A helical minibinder against Immunity protein 51

The surface that this minibinder covered on Immunity protein 51, a bacterial protein, was made up of strands and loops. It presented exposed backbone, a methionine, a tyrosine, a tryptophan and many acidic side chains. The 73-residue binder lay across it with two helices.

Target sequence: MAFNLTHRYGSMDSGSSNSDFLALLRELDDWPEDTEHGSVAVTHESEWSLAASRGGYITFENLEAEGRGERHMDEVPASKILELFRHLVEGNLAAIEQEPWLPGY

Starting binder sequence: SREEIEREIARLQGEHREYLSAFWAQRKELRKAIRATGGDPVLEAELAALEEENSERGDSTYEQLKELFEALQ

Backbone model:
Amino acid sequence: MAFNLTHRYGSMDSGSSNSDFLALLRELDDWPEDTEHGSVAVTHESEWSLAASRGGYITFENLEAEGRGERHMDEVPASKILELFRHLVEGNLAAIEQEPWLPGY
Amino acid sequence: SREEIEREIARLQGEHREYLSAFWAQRKELRKAIRATGGDPVLEAELAALEEENSERGDSTYEQLKELFEALQ
């Protein structure tokens, strides 16, 4: 399944089986004073996207959606975030949907 | 000086935030147009160019900010 990574400053890389999601998350640990660029993301070719911020804030949305479908969780441990990234790139939206999402950003 | 470095960091952060906001809006509109036309190859090429420009700017901004934050240490 095709997917991309969005790095903390917006650049996008094509994903592969060699993608290092832990390294992506660890970018958030550099220069914590830069709150303007405080998230990284993994986006599936369907435009479903998981974006993670420091403190385990994570959003789930479709970037092509025209309405209010975005959801979030907070204080999510890094191991769970990595699990969700893996579900997303495998196209396993059902597993992602089972998490206790709250509506909105 | 430290003050000059901090001022430059803030300038780059703000400039890039504004760029990214425009980029995401343009990307969304291009993808919408591509869907409406069934994959017009001219629009596909425009999207690819926009995404390449975004990645080049993101990498450049990252390297500049990295050097400035290291200079504050």

All structures were computed, and every statement about binding is a prediction drawn from a modelled interface rather than a measurement. Each mutant was built on the best design so far, the current lead, and compared with it.

The pair p.Arg31Ser + p.Lys32Leu, in the first helix, was expected to weaken the complex. Binder Arg31 had formed salt bridges with target Glu47 and Glu64, whereas binder Lys32 had only grazed target Glu66. The mutant could not be placed reliably on the target, so its contacts were unknown. Removing positive charge opposite an acidic patch was a plausible cause, though the substitutions were not separated.

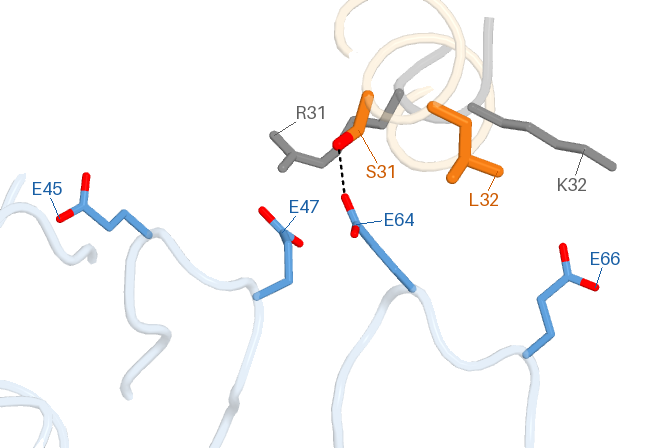
Substitutions p.Arg31Ser + p.Lys32Leu near target Glu45, Glu47, Glu64 and Glu66, with old side chains gray, new ones orange and target residues blue. Dashes in these pictures mark polar contacts in a single prediction; the text counts only contacts that most of the models share.

In the p.Gly58Ser mutant, the predicted interaction was greatly strengthened. Glycine at this second-helix position had scarcely reached target Tyr9 and Ser11. Serine hydrogen-bonded to the backbone of Tyr9 and rested against target Gly10, suggesting that its small hydroxyl-bearing side chain both filled a gap and satisfied an exposed peptide group. This mutant became the current lead.

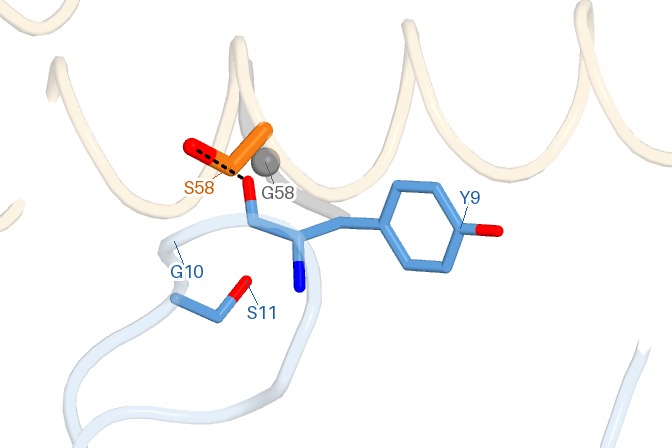
Substitution p.Gly58Ser beside target Tyr9, Gly10 and Ser11.

Introducing p.Asn54Tyr + p.Leu65Tyr into the second helix gave much looser predicted binding. Binder Asn54 had hydrogen-bonded to the backbone of target Gly10, and binder Leu65 had lain against target Tyr9. No dependable arrangement emerged for the mutant. The larger rings may have crowded the interface, but this pair alone could not show which mattered.

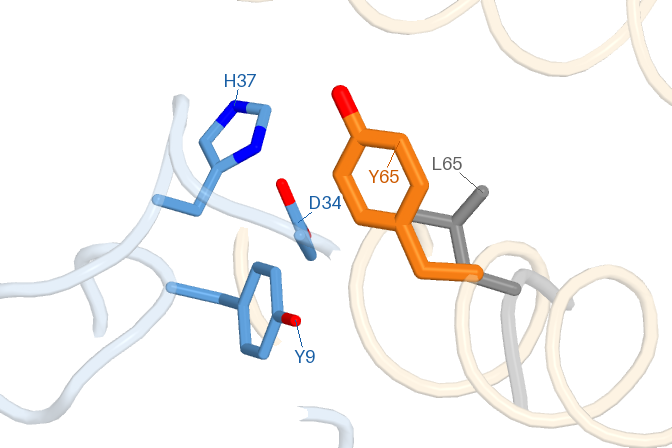
The p.Leu65Tyr member of the pair, with target Tyr9, Asp34 and His37.

With p.Leu65Tyr alone, the binder's modelled hold loosened. Tyrosine kept the contact with target Tyr9 and added packing and a hydrogen bond to target His37, so the contacts did not explain the decline. The loss was smaller than for the preceding pair, implying that p.Asn54Tyr had added to the damage there.

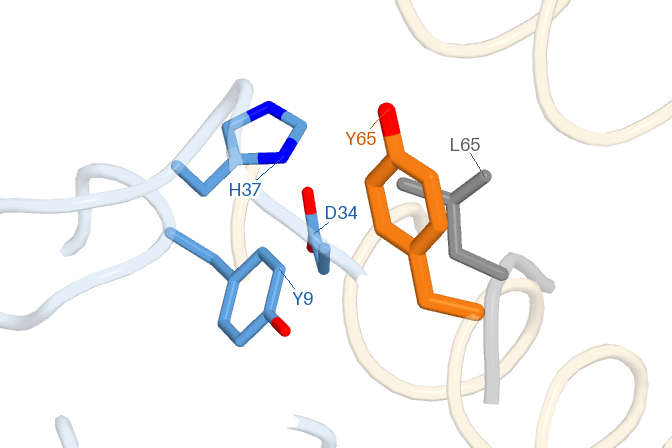
Substitution p.Leu65Tyr among target Tyr9, Asp34 and His37.

The combination p.Asn54Tyr + p.Phe69Tyr was expected to weaken the complex severely. In the current lead, Asn54 bonded to the target backbone and Phe69 leaned on target Trp31, Glu33 and Asp34. The mutant's position on the target was uncertain. Both mutants carrying Tyr54 thus lacked a trustworthy model, hinting that a ring fitted poorly beside target Gly10, although Tyr69 could also have contributed.

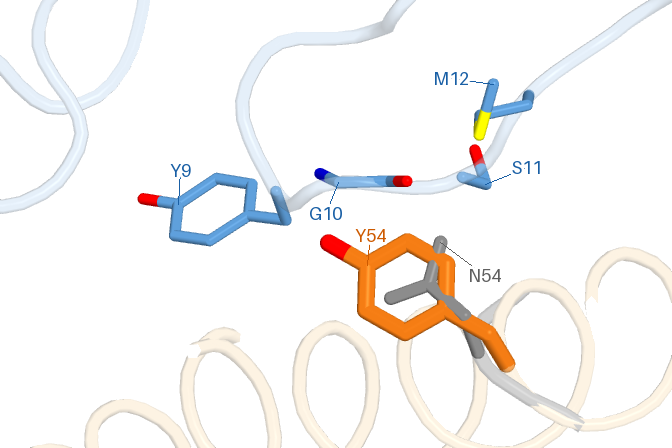
The p.Asn54Tyr member of the pair, with target Tyr9, Gly10, Ser11 and Met12.

In the p.Lys28His mutant, the computed interaction was weakened. Lysine had extended from the first helix along target Glu64 to hydrogen-bond with the backbone of target Ala65. Histidine merely brushed target Leu63 and Glu64. Being shorter and mostly uncharged, it probably lacked the reach and charge suited to this acidic loop.

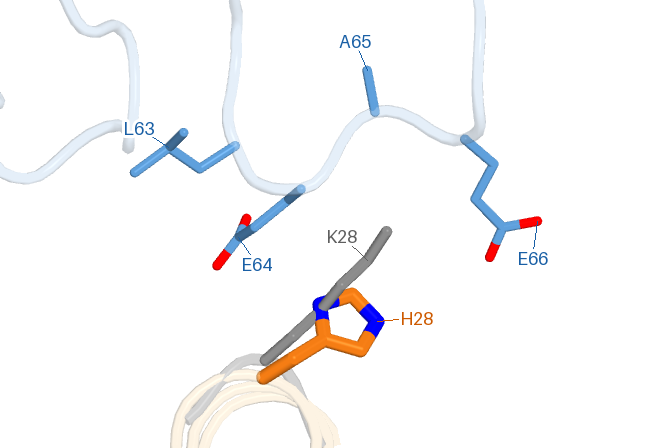
Substitution p.Lys28His facing target Leu63, Glu64, Ala65 and Glu66.

When p.Tyr62Arg + p.Lys66His was introduced into the second helix, tighter binding was predicted. Binder Arg62 lay against target Tyr9, as the tyrosine had. Binder Lys66 had contacted only target Trp31, whereas His66 both packed against and hydrogen-bonded to Tyr9 and Trp31. A polar ring suits aromatic neighbours that have polar groups of their own, which may explain the gain, but neither substitution was made alone. Both joined Ser58 in the current lead.

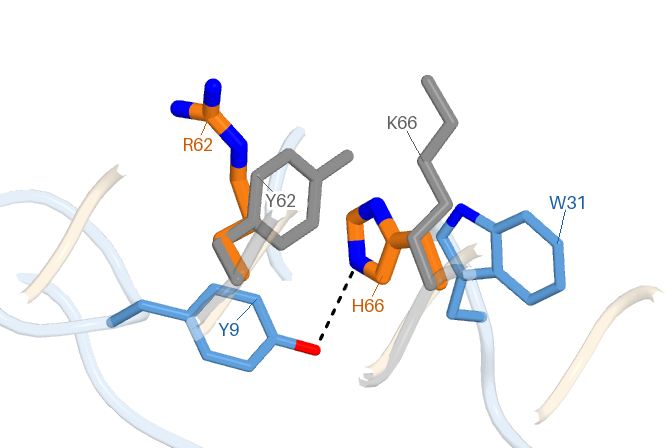
Substitutions p.Tyr62Arg + p.Lys66His beside target Tyr9 and Trp31.

With p.Arg35Thr + p.Phe69Tyr, the predicted hold loosened sharply. Binder Arg35, in the first helix, had formed a salt bridge with target Glu64, and threonine made no lasting contact. Binder Tyr69 kept the phenylalanine's partners, while binder Glu51 lost its contact with target Met12. The missing salt bridge was the most visible explanation, but a cost from the added hydroxyl at position 69 could not be excluded.

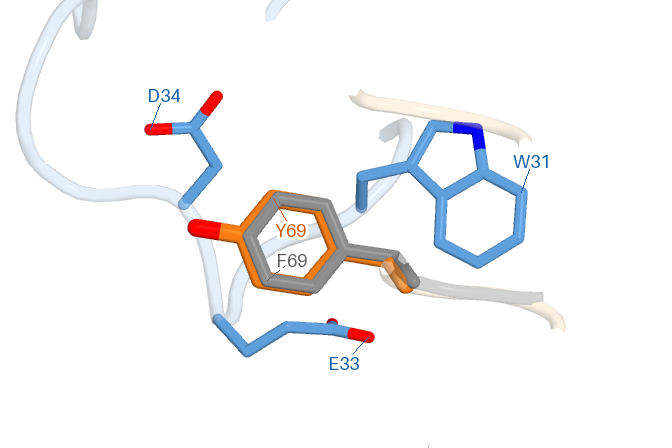
The p.Phe69Tyr member of the pair, with target Trp31, Glu33 and Asp34.

The second-helix substitution p.Ser55Asn was expected to leave the complex about as stable as before. Like serine, asparagine sat against target Ser11, bonded to it through the binder's main chain, and hydrogen-bonded to the backbone of target Met12. Elsewhere, binder Gln13 gained contact with target His37 and binder Glu51 parted from Met12. Either compact polar residue seemed adequate, and Ser55 was retained.

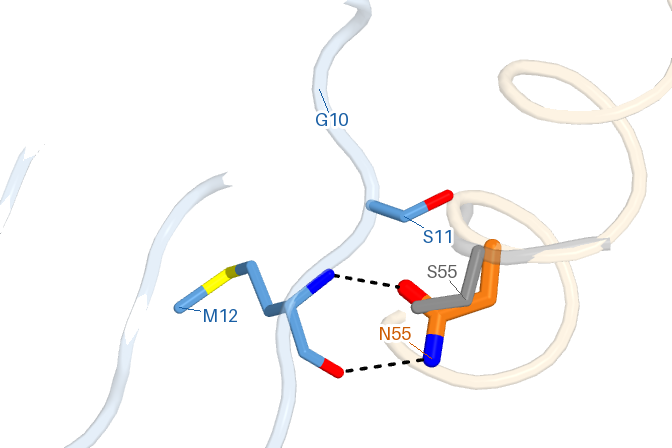
Substitution p.Ser55Asn alongside target Gly10, Ser11 and Met12.

In the p.Arg27Val mutant, the modelled interaction was greatly weakened. Arginine had bridged from the first helix to the carboxylate of target Glu47, while the short, neutral valine found no stable partner. Binder Lys28 also lost its packing on target Glu64, and binder Arg31 lost its packing on Glu47 and its bond to the backbone of target Glu45. Arg27 therefore appeared to support the neighbouring basic residues as well.

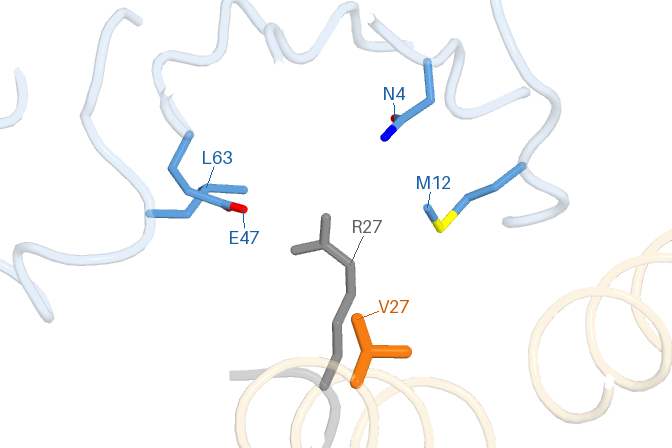
Substitution p.Arg27Val near target Asn4, Met12, Glu47 and Leu63.

Introducing p.Ser58Gly + p.Asp59Ile led to far looser computed binding. The return to glycine removed the bond to the backbone of target Tyr9 and the packing on target Gly10. Binder Asp59 had hydrogen-bonded to target Ser11, but isoleucine made no persistent contact, and binder Glu51 left target Met12. The earlier gain from Ser58 suggested that its removal was costly, while the share due to Ile59 remained unknown.

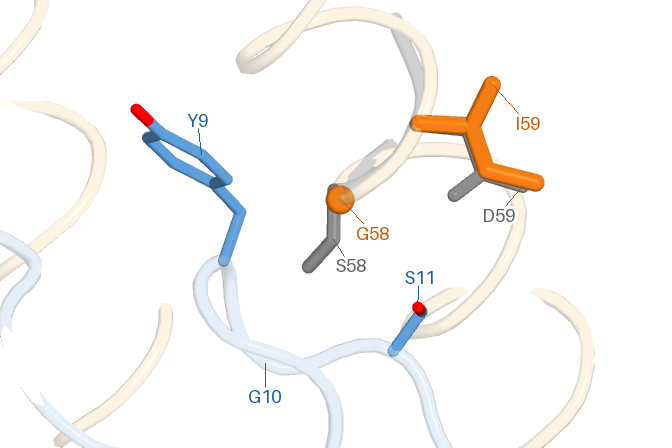
Substitutions p.Ser58Gly + p.Asp59Ile opposite target Tyr9, Gly10 and Ser11.

With p.Arg62Ala, the predicted hold was essentially unchanged. Alanine still touched target Tyr9, as arginine had, so neither length nor positive charge seemed necessary here. The current lead kept Arg62.

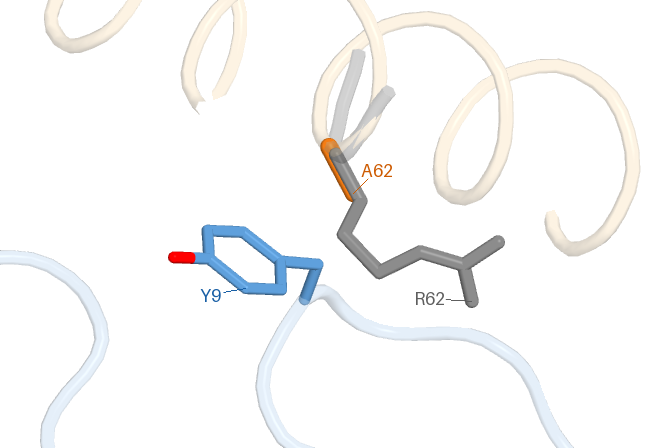
Substitution p.Arg62Ala next to target Tyr9.

At the same position, p.Arg62Ile was expected to weaken the complex greatly. Isoleucine also contacted target Tyr9, but binder His66 lost its hydrogen bond and packing with that residue, and a new salt bridge from binder Lys32 to target Glu66 did not compensate. Because tyrosine, arginine and alanine had all been accommodated, size was an unlikely cause. Branching close to the backbone may instead have disturbed the fit around Tyr9.

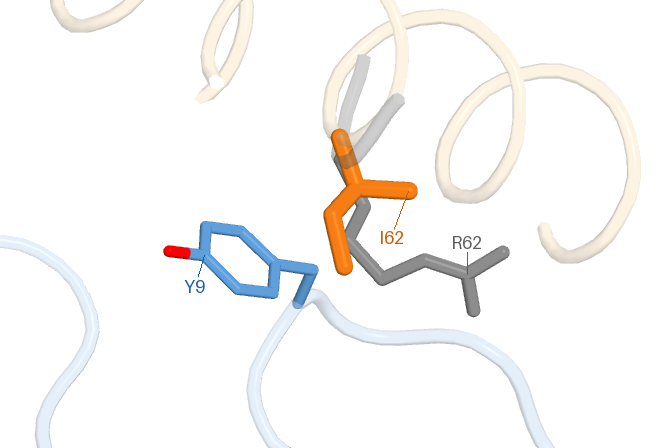
Substitution p.Arg62Ile next to target Tyr9.

In the p.Ser55Leu mutant, the predicted interaction was weakened. Leucine only skimmed target Ser11, and this position's hydrogen bonds to Ser11 and target Met12 disappeared. Binder Asp59 lost its bond to Ser11 and binder Glu51 its contact with Met12, although binder Leu20 and Asn54 gained contacts nearby. Together with the tolerance for asparagine, this pointed to a need for a compact hydrogen-bonding side chain.

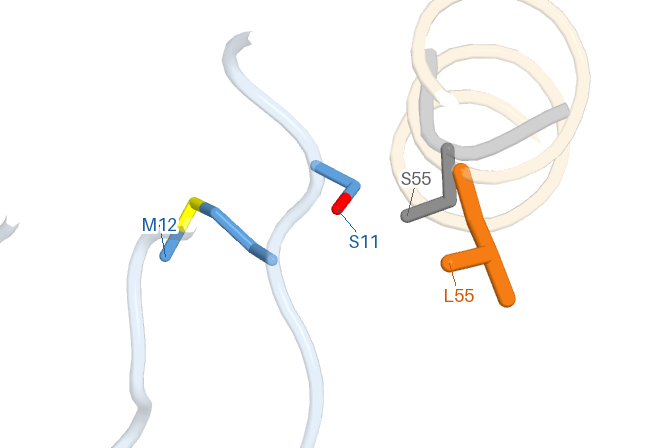
Substitution p.Ser55Leu alongside target Ser11 and Met12.

When p.Arg31Tyr was introduced, the model gave looser binding. Tyrosine preserved the bond to the backbone of target Glu45 and lay against target Glu47 and Glu64, but could not replace arginine's salt bridges to them. Binder Arg35 gained contacts with Glu45 and Glu64, while binder His66 lost its bond to target Trp31. Packing apparently could not stand in for charge at this patch.

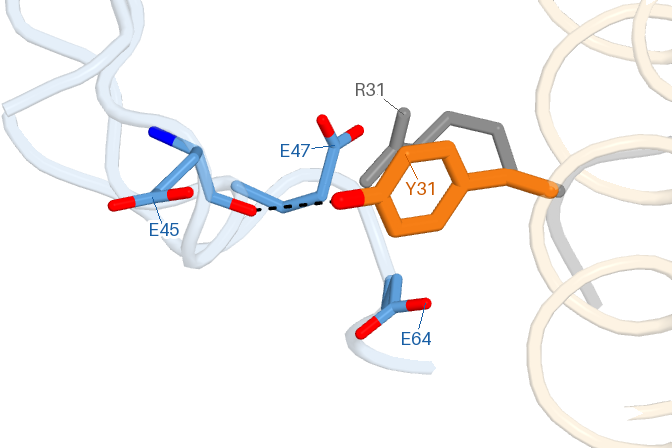
Substitution p.Arg31Tyr among target Glu45, Glu47 and Glu64.

With p.His66Tyr, the computed hold stayed about the same. Tyrosine still packed against target Tyr9 and Trp31, but exchanged histidine's hydrogen bonds for packing and a bond to target Asp30. Binder Gln13 and Gln73 also gained contact with target His37 and Trp31, respectively. Either polar ring seemed to serve, and His66 was kept.

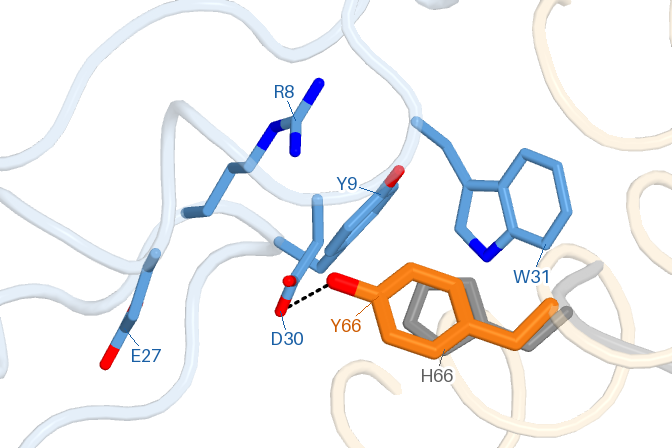
Substitution p.His66Tyr near target Tyr9, Asp30 and Trp31.

The substitution p.Phe69Leu was expected to leave the strength of the complex much as it was. Leucine gave up the contact with target Glu33 but still covered target Trp31 and Asp34, suggesting that nonpolar bulk sufficed without an aromatic ring. The current lead retained Phe69.

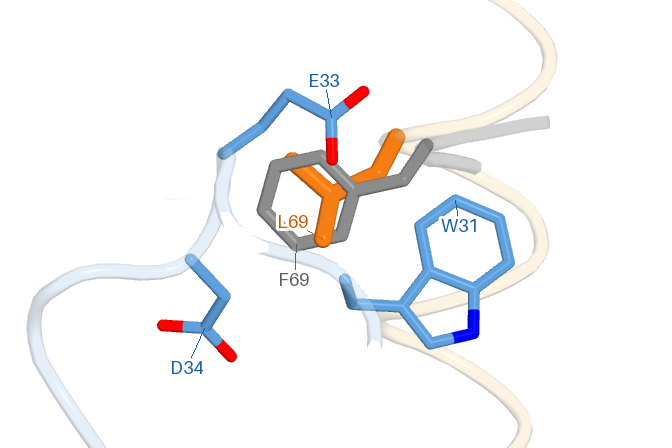
Substitution p.Phe69Leu facing target Trp31, Glu33 and Asp34.

The best design overall carried p.Gly58Ser + p.Tyr62Arg + p.Lys66His. It was predicted to bind far better than the starting design, and its interface was modelled with confidence.

Final binder sequence: SREEIEREIARLQGEHREYLSAFWAQRKELRKAIRATGGDPVLEAELAALEEENSERSDSTREQLHELFEALQ

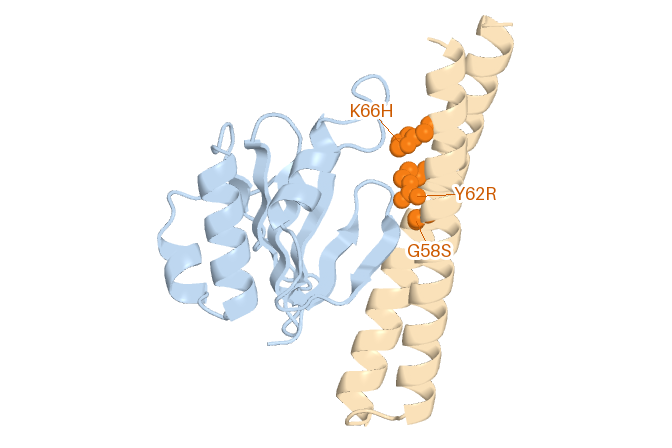
The whole final complex, with the target pale blue, the binder pale orange and the side chains that differ from the start as orange spheres.

On the binder's first helix, the predictions favored long, positively charged side chains opposite target Glu47 and Glu64. The evidence was direct for binder Arg27, Lys28 and Arg31, and came only from a paired mutant for Arg35. Shorter or neutral replacements at these positions all fared worse.

On the second helix, they favored compact polar residues along the target stretch from Tyr9 to Met12: serine at binder position 58, serine or asparagine at 55 and, less certainly, Asn54 and Asp59. Around target Tyr9 and Trp31, they favored arginine or alanine at binder position 62, leucine at 65, histidine or tyrosine at 66, and phenylalanine or leucine at 69. They argued against glycine at 58, leucine at 55, isoleucine at 62 and tyrosine at 65, and probably against tyrosine at 54.